Side-chain substitutions in a minibinder against an Actinomycetota phosphohydrolase

The binder covers a largely hydrophobic surface of a phosphohydrolase from Actinomycetota. Leucines, isoleucines and aromatic residues from several helices and a neighbouring loop form this patch, with a few polar and charged side chains among them. All structures and outcomes described here are computational predictions, untested by experiment.

Target sequence: MAVLSGAVEAKDPYTAEHENSVADLSVRVAAHLGVDPREQQTIRYAALLHDFGKIAVPAEILNKQGPLDDDEWAVMRRHTIVGAQLLARIPFFEAVHPLVRSAHEHWDGGGYPDGLAGTSIPLGARIILACDALHAMTTDRPYRRRRPLSDALRELQRCSGSQFDPAIVDVLVAEQT

Starting binder, 73 residues: RRNLRDPRRELAKFIRAKGIRTARELREREPELYELFGYMLRLATPDEEEVAEAMDEHVAGDEEYQERFLNAD

The two are predicted to dock like this:
């Protein structure tokens, strides 16, 4: 599996920009879905923090050019657990840490770390995954050029029902067109 | 809402409850919380000197600094 959605480079000078952009987009999607303001704020914080656990990923894995092998993927996937476990120690983040843990779960159950599927995945985590993927595809990377927004939206639609919650994809398409 | 939803302030309260009063103590006793706090501050400012100053002031519980920070909204 490629590190397409939310790939974060340890030396990326725009990591704060990425996290803030994903958070802003996630809140807009949540608002469209009628999520109340307190939950919208929870989603914002989860989006801002969803990749924090990558500080524990060795730089050689985090910054690897090309696909990760199975052992490297096992290491990479732990970042969601590491980040969520730290946040779980802090009462203010009680509602936030489950979203951070599950922000890489796929609608069809093919994601990580728990293999959750469908509505077993918290709504905020489903929102963050799709927004992160869209931002990642539409942002230049050292190893690839950004894709036109129309191409990125078609990719989200192609993966609707597998990687992404179809309802979230529909909202994103409507928001971006 | 006067920073009731500010995660940096809430994290600082959690840290102070552990008896930690400086960024140096935080780094030594709770290095993971130190990294989290720095990460959260960097979301607002990339200036490392400002981050270090802000961390010390939040952790120390400087009420005058916190009041100025809140009123700068």
């Amino acid at each position: 599996m490629a590190v397409l959605s939310g790939a974060v480079e340890a030396k990326d000078p725009y990591t704060a920009e990425h996290e803030n952009s994903v958070a802003d987009l996630s809140v807009r999607v949540a608002a469209h879905l009628g999520v109340d303001p307190r939950e919208q704020q929870t989603i914002r914080y989860a989006a801002l923090l969803h990749d924090f656990g990558k500080i524990a990923v060795p730089a050689e894995i985090l910054n690897k050019q090309g696909p990760l092998d199975d052992d490297e993927w096992a290491v990479m996937r732990r970042h969601t657990i590491v980040g969520a476990q730290l946040l779980a120690r802090i009462p203010f983040f009680e509602a936030v840490h489950p979203l951070v843990r599950s922000a890489h779960e796929h609608w069809d159950g093919g994601g990580y770390p728990d293999g959750l599927a469908g509505t077993s995945i918290p709504l905020g985590a489903r929102i963050i995954l799709a927004c992160d993927a869209l931002h990642a595809m539409t942002t230049d990377r050292p190893y690839r050029r950004r894709r036109p927004l129309s191409d990125a939206l078609r990719e989200l639609q192609r993966c609707s029902g597998s990687q992404f919650d179809p309802a979230i994809v529909d909202v994103l398409v409507a928001e971006q067109t | 809402r006067r920073n009731l939803r500010d995660p940096r302030r809430e994290l600082a309260k959690f840290i102070r409850a552990k008896g930690i009063r400086t960024a140096r103590e935080l780094r030594e006793r709770e290095p993971e919380l130190y990294e989290l706090f720095g990460y959260m501050l960097r979301l607002a400012t990339p200036d490392e000197e400002e981050v270090a100053e802000a961390m010390d002031e939040h952790v120390a519980g400087d009420e005058e600094y916190q009041e100025r920070f809140l009123n700068a909204d």

The starting design, which is the first running best, meets the target mainly through two helices. Binder helix 1 lays P7, E10, L11 and F14 against the target loop around I90 to F93. Binder helix 3 places L33, L36, Y39, M40 and L43 on a surface that includes target L48, L49, F52, L86 and L87. Binder E30 forms a salt bridge with target R89.

1. With P7→F in helix 1, the variant is expected to be a weaker binder than the running best. The phenylalanine touches target Y45, F92 and F93, just as the proline does, while binder M40 moves from target F93 to L49. The larger ring finds no new partner and may crowd this aromatic cluster. Proline stays.

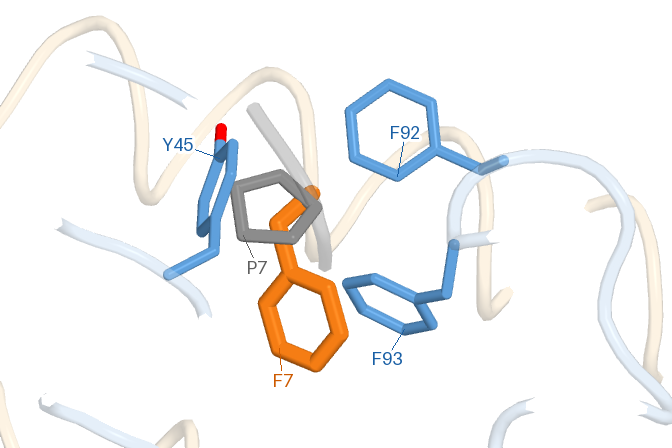
P7→F beside target Y45, F92 and F93, with the old side chain in gray, the new one in orange and target residues in blue. Throughout, dashed lines are the polar contacts of just the one model drawn; a bond that most other predictions lack is treated as absent in the text.

2. Combining E10→I, K18→F, L33→I and E35→Q gives what is expected to be a much weaker binder. The variant cannot be placed reliably on the target, so its contacts are unknown. In the running best, E10 rests on target F92, K18 lies near R89, L33 touches L86 and I90, and E35 touches F52 and I55. No single substitution can be blamed, and none is kept.

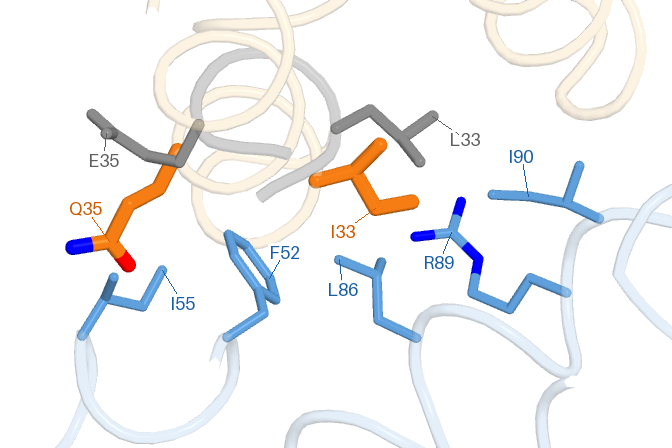
L33→I and E35→Q near target F52, I55, L86 and I90, with the variant overlaid on the earlier design's pose.

3. L11→E, in helix 1, is predicted to weaken binding greatly. The leucine lies against target I90, whereas the glutamate only grazes F93, and binder F37 now reaches I90 instead. The likely cost is a carboxylate in a nonpolar environment, where it sheds water without finding a partner. Leucine is retained.

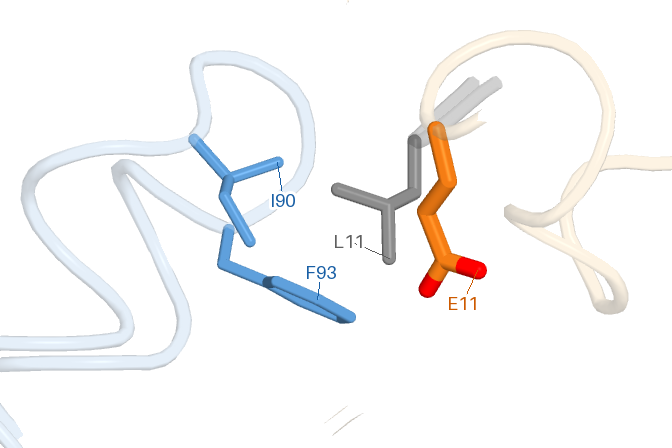
L11→E with target I90 and F93.

4. N3→H, in the binder's N-terminal loop, leaves expected binding essentially unchanged. Neither side chain holds a lasting contact with the target, which probably explains the indifference. Binder R42 gains a contact with target K11, to no evident benefit, and the running best stands.

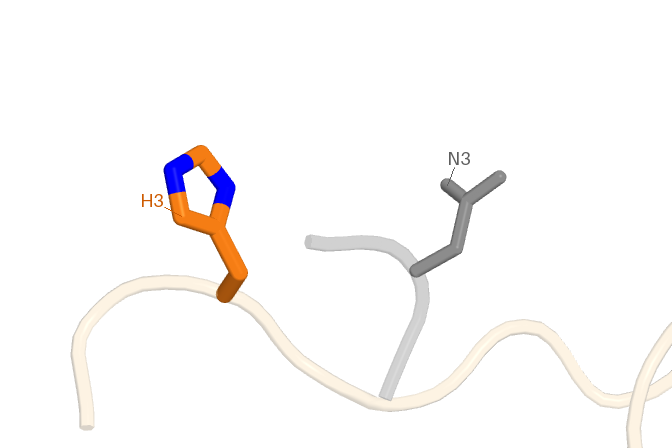
N3→H, with the old binder overlaid on the new pose and no target residue near enough to draw.

5. A much weaker binder is expected from R5→V, D6→E, P7→L and Y39→R together. The tyrosine, in helix 3, hydrogen-bonds to target E19 and the backbone of L48 while resting on L49 and F52; arginine keeps only F52. Position 5 loses its backbone hydrogen bond to target Y45, E6 picks up F92, and L7 keeps the proline's partners. The binder shifts, and its M40 reaches target L49. Losing a ring that serves both polar and nonpolar partners is a plausible cause, though not an isolated one. The set is discarded.

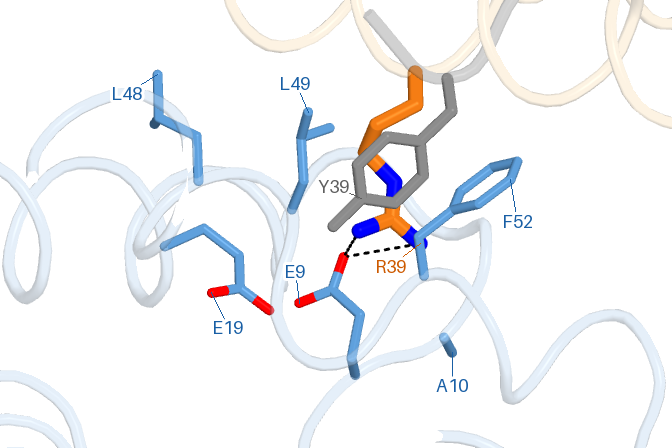
Y39→R among target E19, L48, L49 and F52.

6. The variant carrying F14→M in helix 1 is expected to bind more weakly. Phenylalanine spans target R89, I90 and P91, but methionine reaches only I90, and the binder shifts. A flexible chain seems unable to replace the broad face of the ring, so phenylalanine remains.

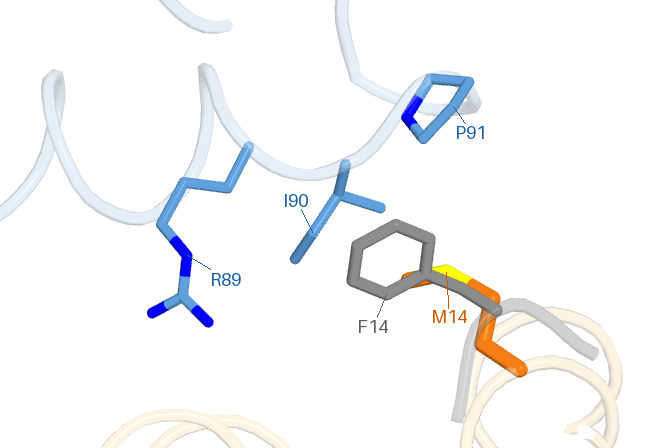
F14→M against target R89, I90 and P91.

7. E10→L, E35→D, M40→D and R42→W jointly cause a large drop in predicted binding. The binder adopts a different pose, in which position 10 has left target F92 for F52 and L86. Position 35 loses target F52 and I55, position 40 loses F93, and position 42 gives up a glancing touch on A16. Aspartate is short, charged and poor at supporting helices, so it may suit helix 3 badly, but the effects cannot be separated. None is carried forward.

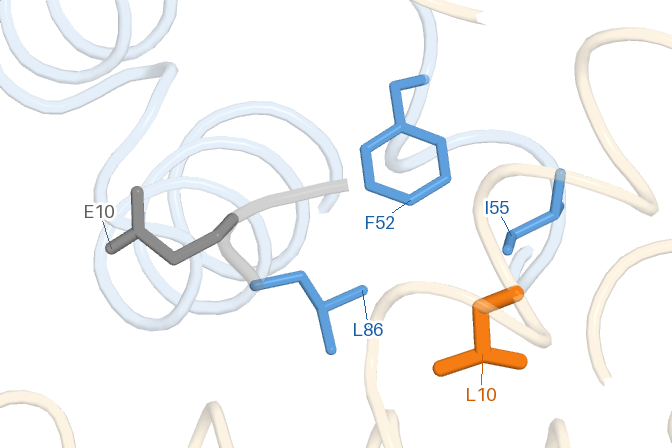
E10→L near target F52, I55 and L86, with the old binder overlaid on the new pose.

8. The variant with P7→K, F14→K, E32→D and L36→H is expected to be a far weaker binder. No dependable pose emerges. In the running best, P7 and F14 cover the target loop, E32 touches target L86, and L36 sits among F52, L86 and L87. Putting charged or polar groups in place of so much hydrophobic surface probably removes the basis for docking. The running best is unchanged.

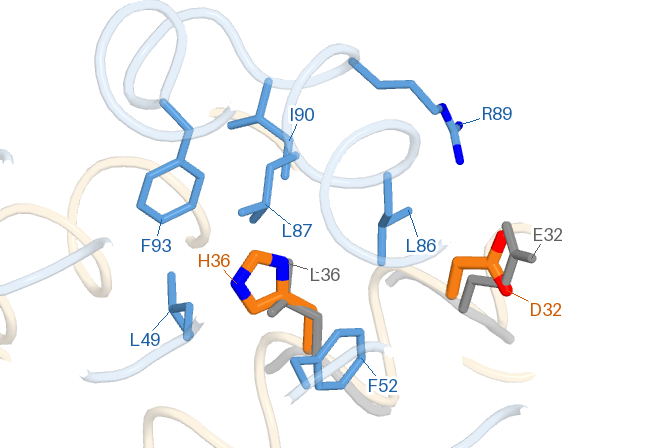
L36→H and E32→D near target F52, L86, L87 and R89, with the variant overlaid on the earlier design's pose.

9. For F14→I, the prediction is a much weaker binder. Like methionine, isoleucine keeps target I90 and loses R89 and P91, which suggests that hydrophobicity alone is insufficient here. The contacts do not explain why it fares worse than methionine, although its branching near the backbone may fit the helix less well. Phenylalanine is again kept.

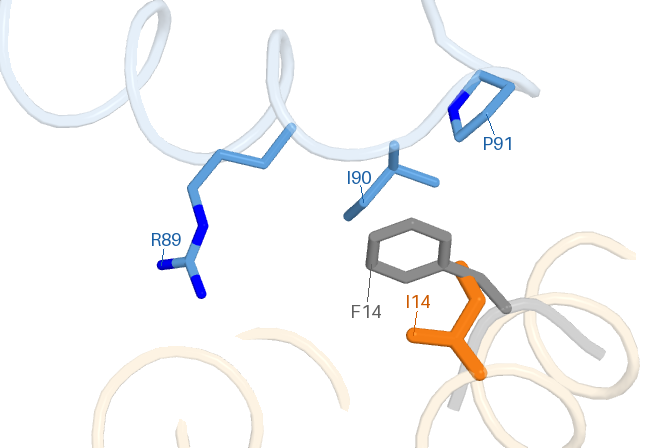
F14→I against target R89, I90 and P91.

10. Substituting F14→K, E35→Y, M40→L and L43→I is expected to make the binder much weaker. Lysine only brushes target R89 and I90, bringing a positive charge toward the arginine. I43 keeps target L48 but loses A16 and the backbone hydrogen bond to N20. L40 trades target F93 for L49, Y35 trades F52 for target L4 while keeping I55, and binder P31 meets target M1. Losing the ring at 14 fits the earlier results, though the other changes may contribute. The variant is set aside.

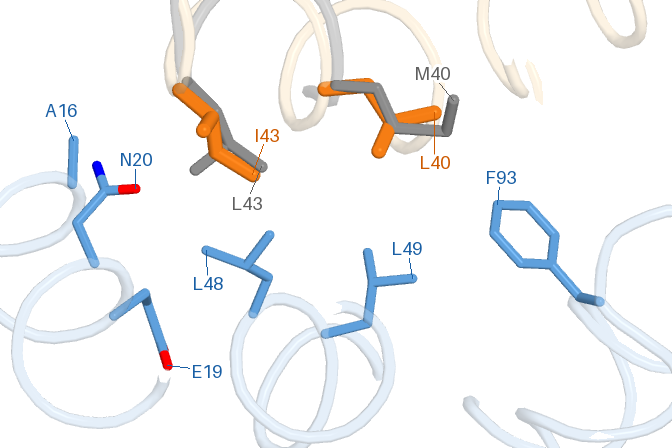
L43→I and M40→L with target A16, N20, L48, L49 and F93.

11. F14→L, E30→Y, E32→D and L36→F together yield a far weaker predicted binder. Its placement is too uncertain for contacts to be read. The substitutions remove the ring at 14 and the acid that pairs with target R89, shorten the side chain on L86, and add bulk among F52, L86 and L87. Any of these could matter, and none is adopted.

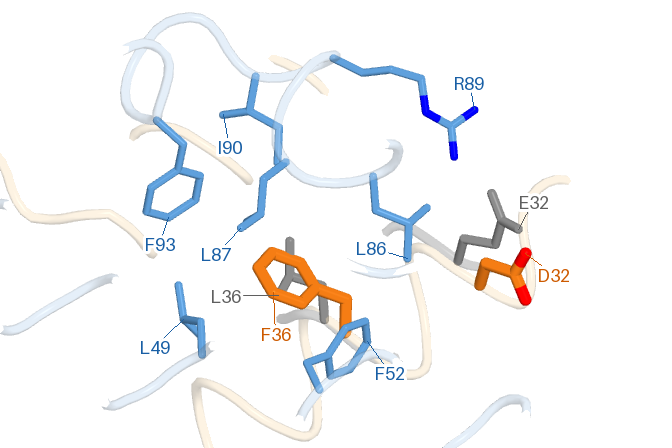
L36→F and E32→D near target F52, L86, L87 and R89.

12. After K18→Q in helix 1, the binder is expected to be about as strong as before. The lysine sits near the like charge of target R89, and the neutral glutamine makes no persistent contact. Binder L43 also loses its backbone hydrogen bond to target N20. The repulsion may be minor, or its relief may be offset by that loss. Lysine stays.

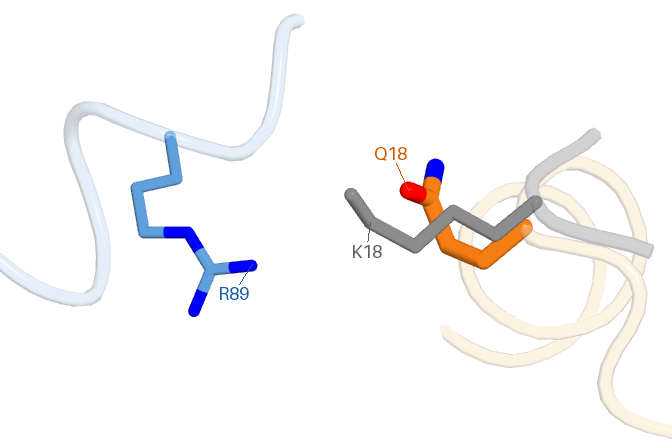
K18→Q beside target R89.

13. P7→G makes no appreciable difference to expected binding. Glycine gives up the proline's packing against target Y45, F92 and F93, but hydrogen-bonds to Y45 through its backbone. The binder shifts, its N3 backbone also bonds to Y45, and its L4 reaches target L48. These contacts may compensate, suggesting that position 7 tolerates a smaller residue better than a bulky ring. The running best keeps its proline.

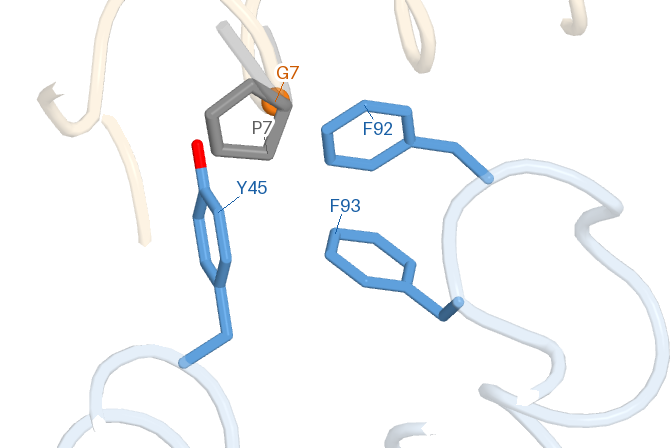
P7→G with target Y45, F92 and F93.

14. With E57→R in helix 4, the variant is expected to be a stronger binder. Neither residue is in steady contact with the target, so the interface offers no explanation. The charge reversal might stabilize this acidic part of the binder or improve long-range electrostatics. This variant becomes the running best.

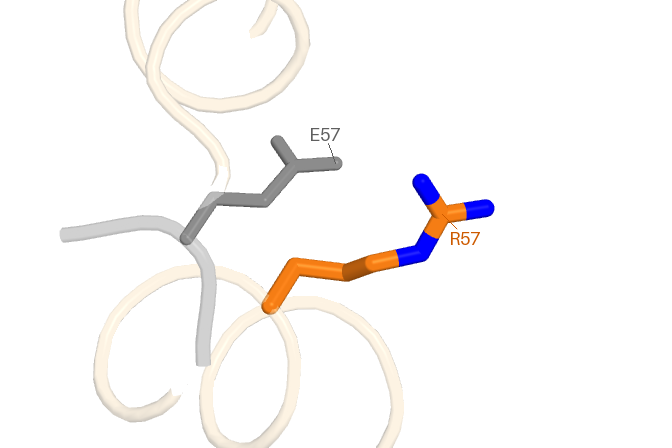
E57→R, with no target residue near enough to draw.

15. Adding N3→H, T22→S, E25→A and H58→F to that design is expected to give a stronger binder. Positions 3 and 22 lie in loops, 25 in helix 2 and 58 in helix 4, and none engages the target consistently before or after. An effect on the binder's own fold is possible. N3→H alone made little difference on the starting design, but no individual substitution can be credited here. All four are kept.

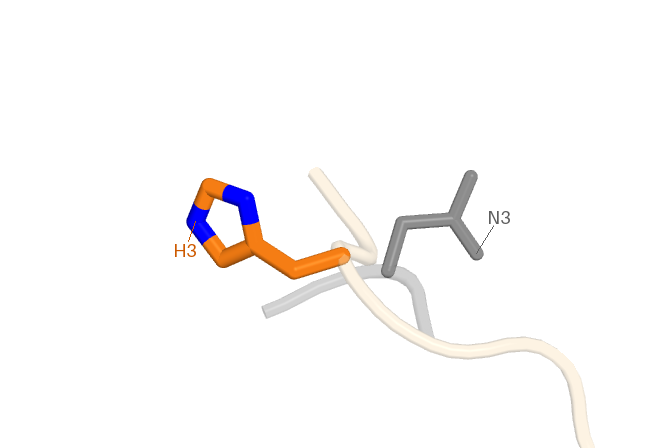
N3→H, with the old binder overlaid on the new pose and no target residue within drawing range.

The best design overall comes from variant 15 and carries N3→H, T22→S, E25→A, E57→R and H58→F. It is expected to be a much stronger binder than the start, and its interface is predicted with confidence.

Final binder: RRHLRDPRRELAKFIRAKGIRSARALREREPELYELFGYMLRLATPDEEEVAEAMDRFVAGDEEYQERFLNAD

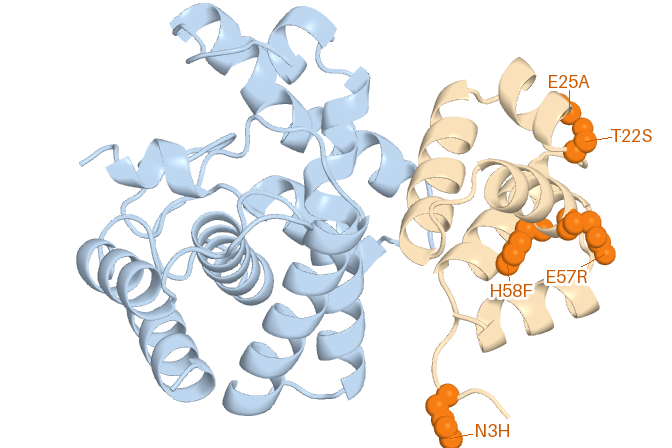
The final complex, with the target in pale blue, the binder in pale orange and side chains that differ from the start as orange spheres.

Against this target, the predictions favor a preserved hydrophobic contact surface. The clearest preferences are in binder helix 1: an aromatic ring at 14 over target I90 and P91, a nonpolar residue such as leucine at 11, and proline or glycine at 7 beside Y45, F92 and F93. In helix 3, the final model places leucines at 33, 36 and 43 and methionine at 40 on the target's hydrophobic patch, with Y39 contributing both a ring and a hydrogen bond to the target L48 backbone. Binder E30 and E32 pair with target R89. These helix 3 residues and E30 were changed only in combination, so their individual importance is less certain.

The predictions disfavor an acid at binder position 11, a bulky ring at 7, methionine or isoleucine at 14, and replacing several contact residues at once. The predicted gains all come from positions outside the contact surface, with the interface side chains left in place.